The target is a DUF2007 domain-containing protein from Flavobacteriaceae.

Target sequence: MKDFEKIFEGSSIAAQQIVSILEENNIEPIIKDETESGRLAGFAPKIINNVQVFVHKNELDKGKAIVTSFEQENV

Starting nanobody, numbered sequentially: QVQLQESGGGLVQPGGSLRLSCAASGSDISSYVVGWYRQAPGKQRELVAAISSRGRTNYADSVKGRFTISRDNAKNTVYLQMNSLKPEDTAVYYCTAFDRRRLLLYWGQGTQVTVSS

Structure prediction before any mutation:
Amino acid sequence: MKDFEKIFEGSSIAAQQIVSILEENNIEPIIKDETESGRLAGFAPKIINNVQVFVHKNELDKGKAIVTSFEQENV
Amino acid sequence: QVQLQESGGGLVQPGGSLRLSCAASGSDISSYVVGWYRQAPGKQRELVAAISSRGRTNYADSVKGRFTISRDNAKNTVYLQMNSLKPEDTAVYYCTAFDRRRLLLYWGQGTQVTVSS
């Protein structure tokens, strides 16, 4: 984890699309879905569709460009 | 397979202008998202400008009002017009093209821009 950096945080749908793009470009991301944290603490989840995507620092240039390109077309 | 070739870099005095070109071969990039990134020595690569398939543009705050991205789909080429250049603009400039259908990102090899007295 310490050599990984977050490149995206958002809905599960957008995150799934970004993960698909990363994998097609031979990048294996780490995904953190924070939705379950609130449920396990004994109250209704207040964080809905909060998915974080991380890439190894060696892929950061490519990973950031993928997120930027995705967002440029999905205004 | 798409290949991107940047050109138009060089040495220029502060206040000068340059126009970078990104010529694509191997496929038509008219439907691609195209971006210009730059990397100064010892720094991370950063977004300079991007243009969507429909022509919508986005600029880094540091270049707004000075740089213009445009595309000429008939020539399969994207441009970066750089005006009012500053020493801080010194970097290698890279072109990217993103194929939304195949989900592939392509990079060029870069062109050096040096702004110095």

Every structure and binding effect described here was computed, not observed in an experiment.

## Round 1: positions 53 and 100

The nanobody's S53 hydrogen-bonded to the target's E73, and its R100 formed a salt bridge with the same glutamate. The edits were S to R at position 53 and R to N at position 100. Scored against the target, the variant showed a large predicted loss in affinity, with no reliable placement. Disturbing both partners of E73 at once may have been too much.

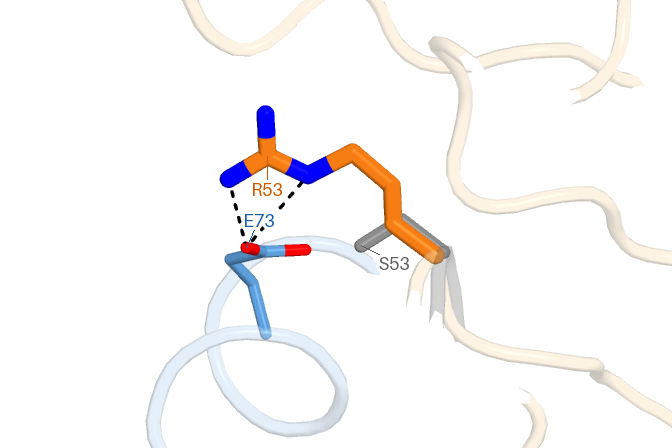
S to R at position 53 near the target's E73, with the old side chain gray, the new one orange and target residues blue. The close-ups each come from a single predicted structure, whose polar contacts are dashed; the text follows the consensus of the predictions, so the two can differ.

## Round 2: position 105

Next came L to F at position 105, in the CDR3 loop, where leucine rested on the target's A65 and I66. Compared with the running best, predicted binding was better, and the edit was kept. Phenylalanine retained those contacts and a backbone hydrogen bond to the target's N25, and also reached K62. Its broad ring probably covered this greasy patch more fully.

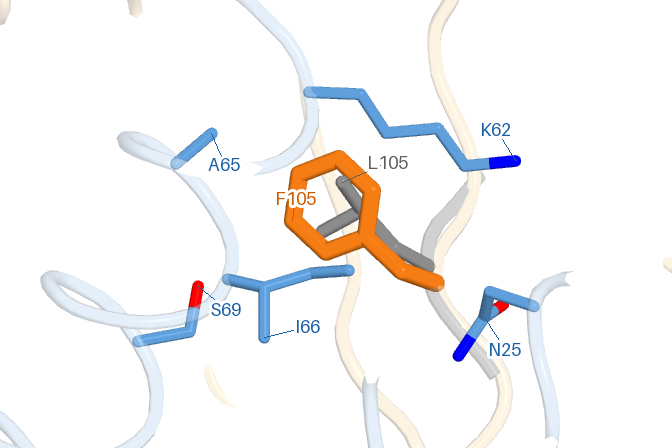
L to F at position 105, with the target's K62, A65 and I66.

## Round 3: position 98

The edit was F to P at position 98, whose ring lay against the target's I21 and S69. Modelled binding suffered badly, and no trustworthy complex emerged. Proline removes the aromatic surface and constrains the backbone, and either could have unsettled the base of CDR3.

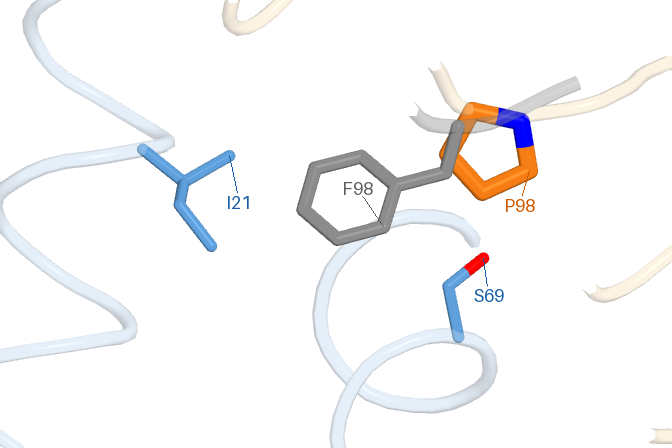
F to P at position 98, with the target's I21 and S69.

## Round 4: positions 100 and 105

This round paired R to N at position 100, the salt-bridge partner of the target's E73, with F to G at position 105, over its K62, A65 and I66. The variant scored a large predicted loss in affinity and could not be placed reliably. Asparagine lacks arginine's reach and charge, while glycine offers no side chain, so two supports probably went together.

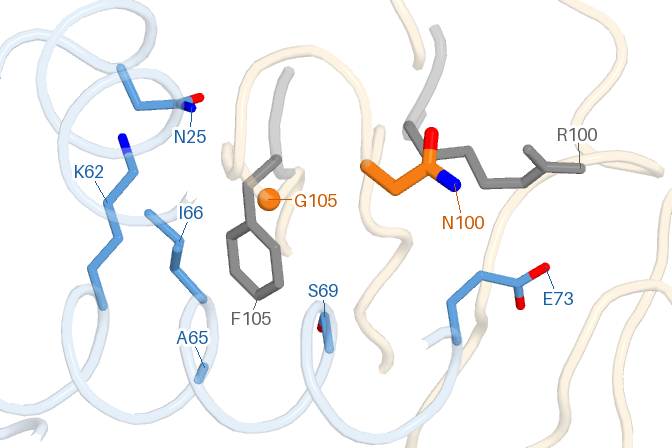
R to N at position 100 and F to G at position 105, with the target's A65, I66 and E73.

## Round 5: position 33

In CDR1, V33 nestled against the target's S69, Q72 and E73. The edit was V to K at position 33. Against the running best, predicted binding was far worse, with no dependable binding geometry. Despite the nearby glutamate, a long, charged lysine may not have fitted where compact valine did.

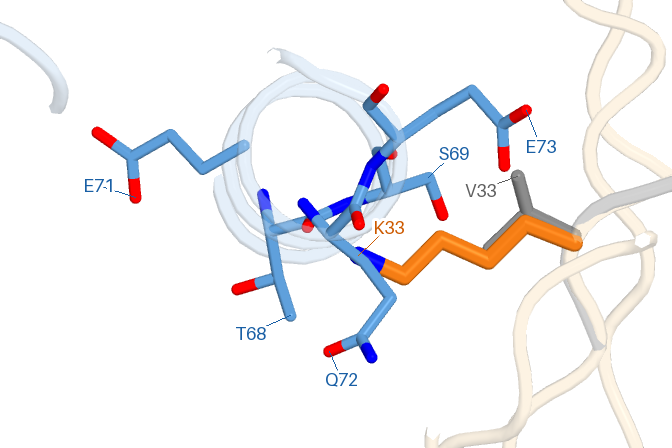
V to K at position 33, with the target's S69, Q72 and E73.

## Round 6: positions 56 and 104

The edits were R to T at position 56, whose backbone bonded to the target's Q72, and L to D at position 104, which grazed its E24 and N25. Computed binding suffered severely, and the model found no convincing arrangement. Aspartate could have been repelled by E24, though threonine's share was not isolated.

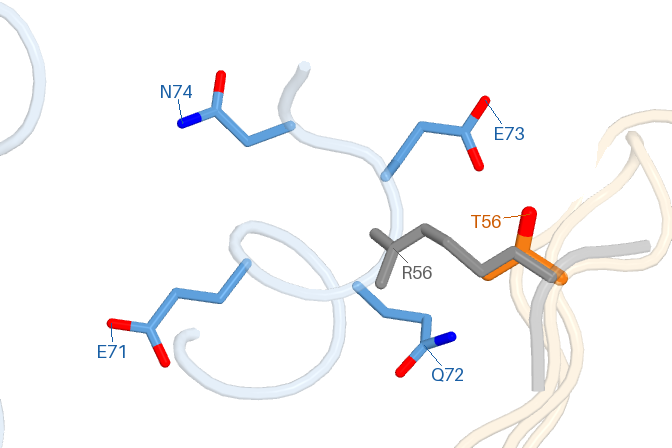
R to T at position 56, with the target's Q72 and E73.

## Round 7: positions 103 and 105

L103 lay along the target's S20, I21 and E24, and F105 covered its K62, A65 and I66. The edits were L to Q at position 103 and F to Y at position 105. The result was a large predicted loss in affinity and an uncertain placement. Both edits brought polar groups to largely nonpolar contacts, so either could have been responsible.

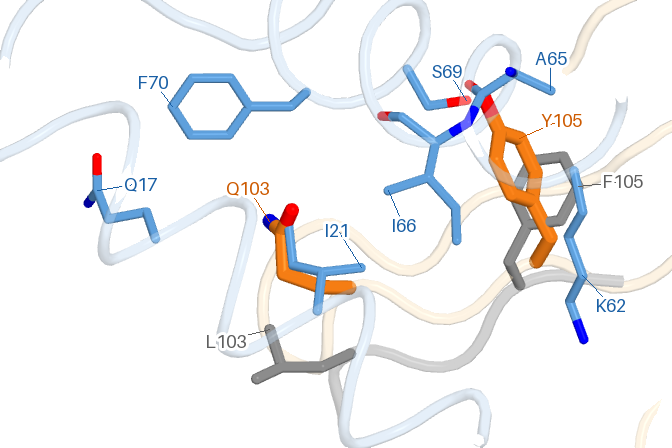
L to Q at position 103 and F to Y at position 105, with the target's I21, A65 and I66.

## Round 8: positions 50 and 103

This round combined A to L at position 50, a CDR2 residue touching the target's Q72, with L to R at position 103, along its S20, I21 and E24. Predicted binding was better than the running best, and both edits were kept.

Leucine reached the target's T68 as well as Q72, while the nanobody's L47 lost contact with T68. Arginine still lay against the target's I21 and E24 and added a hydrogen bond to the backbone of Q17. Fuller packing, the new bond or both could explain the gain.

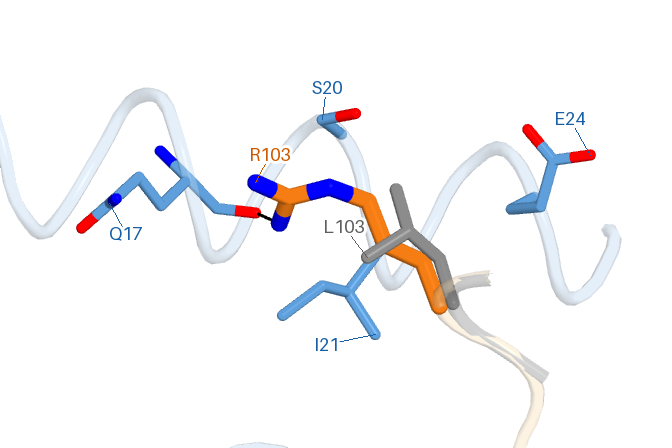
L to R at position 103, with the target's Q17, S20, I21 and E24.

## Round 9: positions 58 and 104

The edits were N to G at position 58, which just brushed the target's Q72, and L to F at position 104, which leaned on its E24. Modelled binding suffered heavily, leaving no credible complex. Such modest contacts did not explain so large a drop.

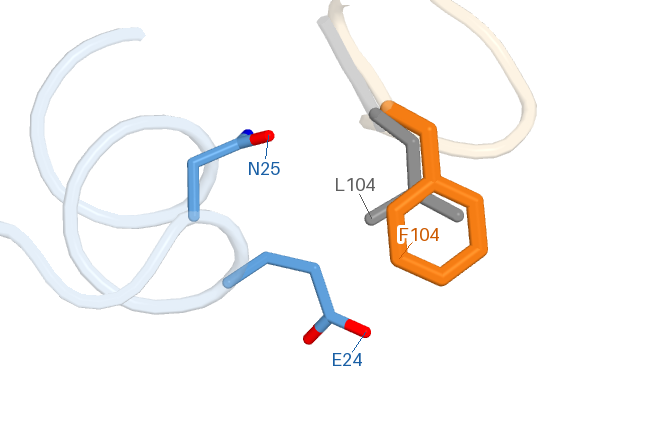
L to F at position 104, with the target's E24 and N25.

## Round 10: positions 58 and 103

N58 skimmed the target's Q72, while R103 stretched across its I21 and E24 to Q17. The edits were N to S at position 58 and R to K at position 103. The variant showed essentially no predicted change in affinity and was not kept. Serine hydrogen-bonded to the target's Q72, and lysine bonded to S20 instead of Q17. Lysine's similar length and charge probably let it stand in for arginine.

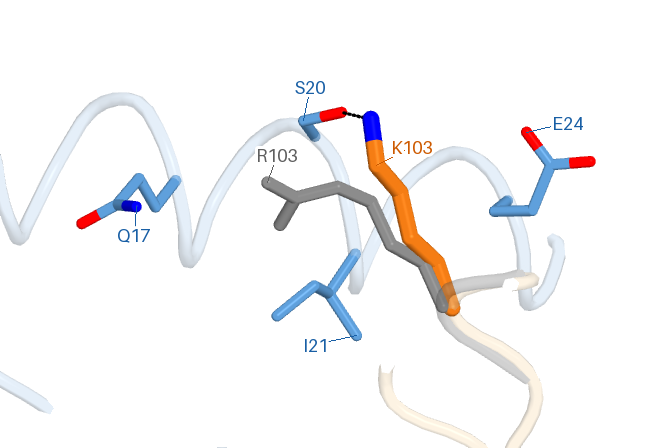
R to K at position 103, with the target's Q17, S20, I21 and E24.

## Round 11: positions 52 and 104

The edits were S to N at position 52, in faint contact with the target's Q72 and E73, and L to K at position 104, against its E24. Predicted binding was better than the running best, and both were carried forward.

Asparagine hydrogen-bonded to the target's backbone at Q72 and V75. Lysine formed a salt bridge with its E24 and bonded to that residue's backbone. The nanobody's R54 gained bonds to the target's backbone at E73 and V75, while S53 lost its bonds to E73. Better polar pairing at either site could have driven the gain.

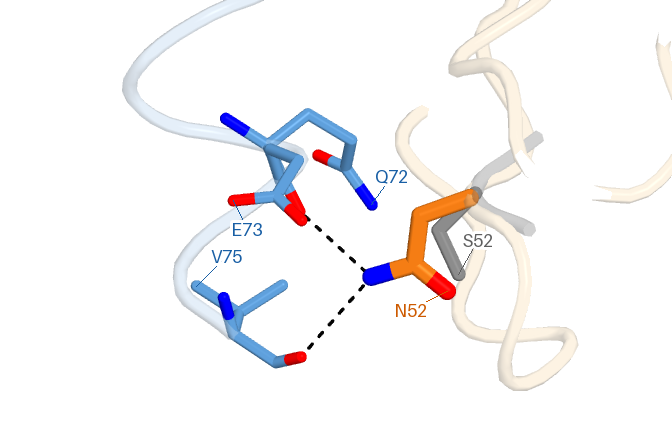
S to N at position 52, with the target's Q72, E73 and V75.

## Round 12: positions 58 and 103

By now R103 hydrogen-bonded to the target's S20 and formed a salt bridge with E24, while N58 still only grazed Q72. The edits were N to L at position 58 and R to I at position 103. Computed binding suffered greatly, and the nanobody sat differently: leucine met the target's Q16 and Q17, and isoleucine its A65 and I66. Losing arginine's polar contacts may have released the original arrangement, though leucine could also have contributed.

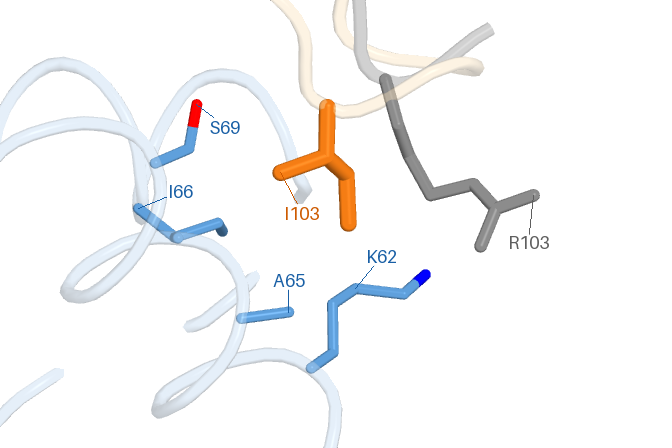
R to I at position 103, with the target's K62, A65, I66 and S69.

## Round 13: positions 100 and 104

The edits were R to L at position 100, now lying across the target's I21, F70 and E73, and K to Y at position 104, paired with its E24. The variant scored a large predicted loss in affinity. Leucine no longer reached the target's I21, tyrosine hardly met E24, and the nanobody's R103 lost its own salt bridge there. Leaving E24 without either charged partner was probably part of the cost.

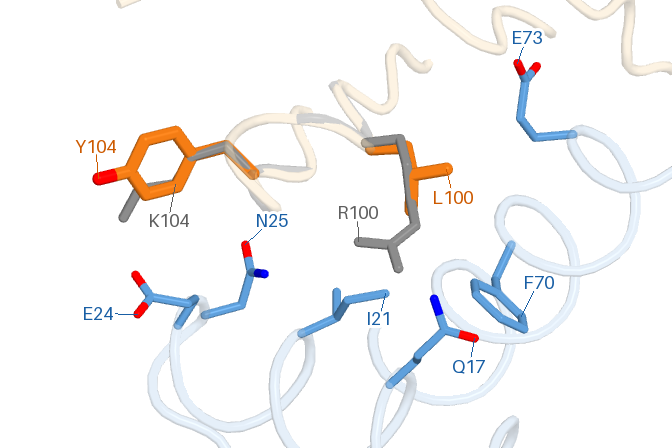
R to L at position 100 and K to Y at position 104, with the target's I21, E24, F70 and E73.

## Round 14: position 56

R56 touched the target's V75 and bonded to Q72 through its own backbone. The edit was R to M at position 56. Predicted binding was about equivalent to the running best, which stayed in place. Methionine preserved both contacts, suggesting that the charge mattered little.

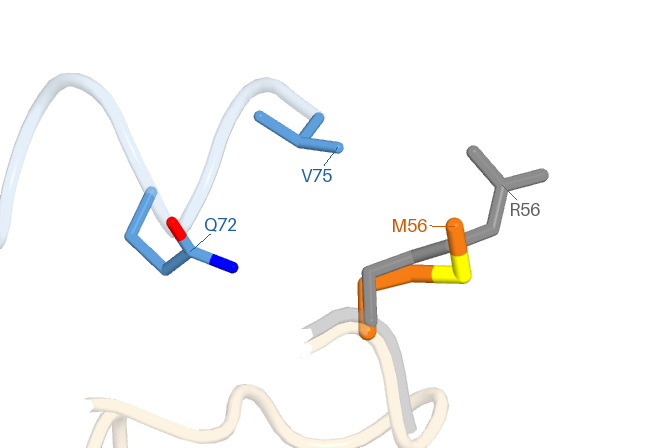
R to M at position 56, with the target's Q72 and V75.

## Round 15: position 56

The same arginine, beside the target's Q72 and V75, was changed again: R to H at position 56. Modelled binding was essentially unaffected, and arginine remained. Histidine kept both contacts and added a hydrogen bond to the target's V75 backbone. A bond at the chain's end may have done little more than replace one to water.

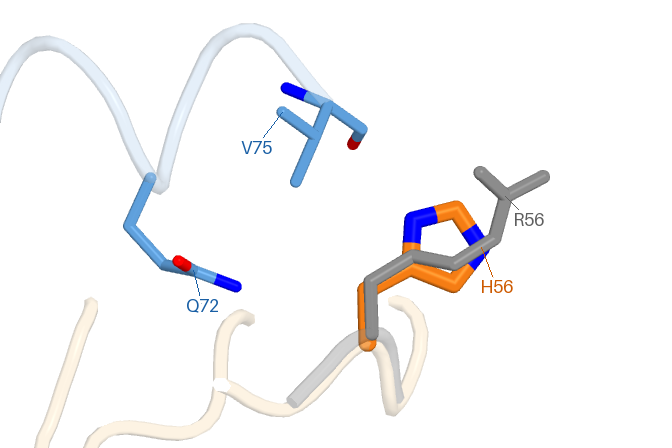
R to H at position 56, with the target's Q72 and V75.

## Round 16: positions 100 and 105

The edits were R to L at position 100, across the target's I21, F70 and E73, and F to V at position 105, over its K62, A65 and I66. The variant showed a large predicted loss in affinity. Leucine touched only the target's F70, and valine gave up K62 and A65. Both shorter side chains covered less surface, a likely reason for the drop.

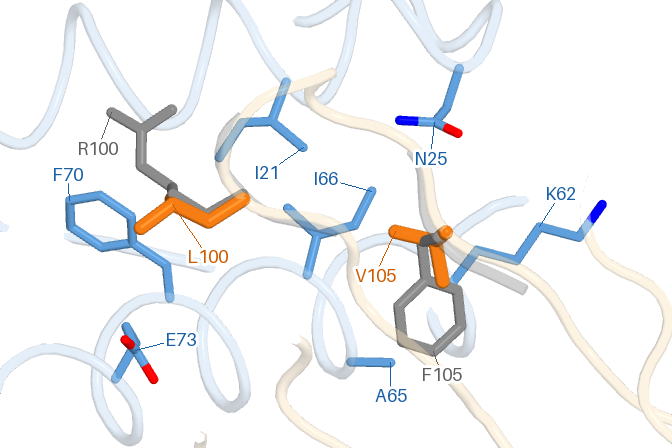
R to L at position 100 and F to V at position 105, with the target's I21, A65, I66 and F70.

## Round 17: positions 54 and 56

R54 bonded to the target's backbone at E73 and V75, and R56 met its Q72 and V75. The edits were R to Q at position 54 and R to I at position 56. Predicted binding was roughly equivalent to the running best, and neither was kept. Isoleucine preserved the old contacts, but glutamine only brushed the target's V75, and the nanobody's N52 lost its bond there. These peripheral bonds apparently contributed little.

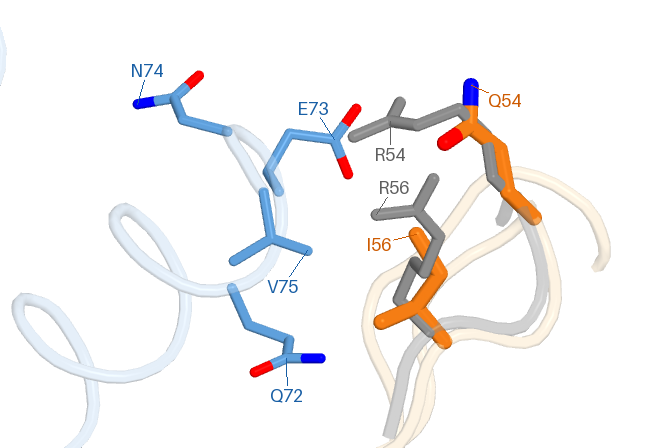
R to Q at position 54 and R to I at position 56, with the target's Q72, E73 and V75.

## Round 18: positions 33 and 102

The edits were V to I at position 33, against the target's S69, Q72 and E73, and R to K at position 102, which scarcely reached its E24. Computed binding suffered badly. Lysine remained marginal, isoleucine touched only the target's E73, and the nanobody's N52 lost its hold on Q72 and V75. The extra methyl group may have crowded a snug site, though it was never tested alone.

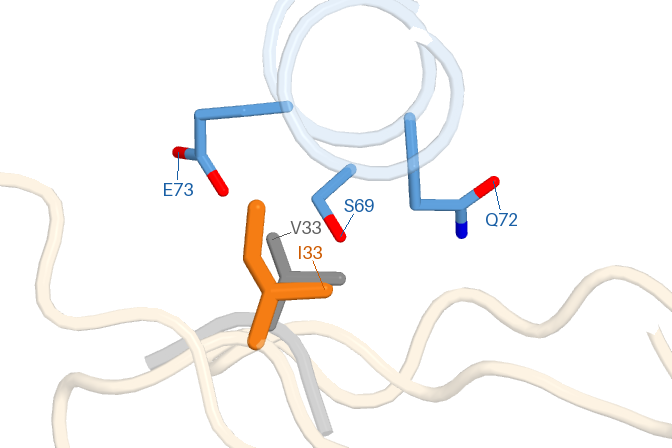
V to I at position 33, with the target's S69, Q72 and E73.

## What the target wants

The best design came from round 11, with far better predicted binding than the start and a confidently modelled interface. It carried A to L at position 50, S to N at 52, L to R at 103, L to K at 104 and L to F at 105.

Final sequence: QVQLQESGGGLVQPGGSLRLSCAASGSDISSYVVGWYRQAPGKQRELVALINSRGRTNYADSVKGRFTISRDNAKNTVYLQMNSLKPEDTAVYYCTAFDRRRRKFYWGQGTQVTVSS

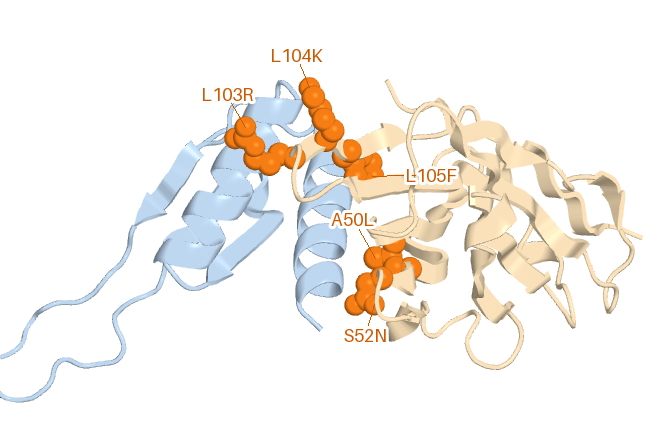
The final complex, with the target pale blue, the nanobody pale orange and the changed side chains as orange spheres.

The predictions favored a nonpolar center on the target's helices: the nanobody's F98 against I21 and S69, its F105 over K62, A65 and I66, and compact V33 beside S69, Q72 and E73. Framework residues Y37, R45 and W107 supported this at the target's D61 and A65.

Around that center, they favored long, positive side chains: arginine at 100 across the target's I21, F70 and E73, arginine or lysine at 103, and lysine at 104 facing its E24. Leucine at 50 and asparagine at 52 suited the target's Q72 region, although each arrived with a second edit. Positions 54 and 56 looked more forgiving.

The predictions argued against proline at 98 and lysine at 33. More tentatively, since these edits came in pairs, they discouraged shortening 100 or 105, enlarging 33 even slightly, and putting acidic or aromatic side chains at 104.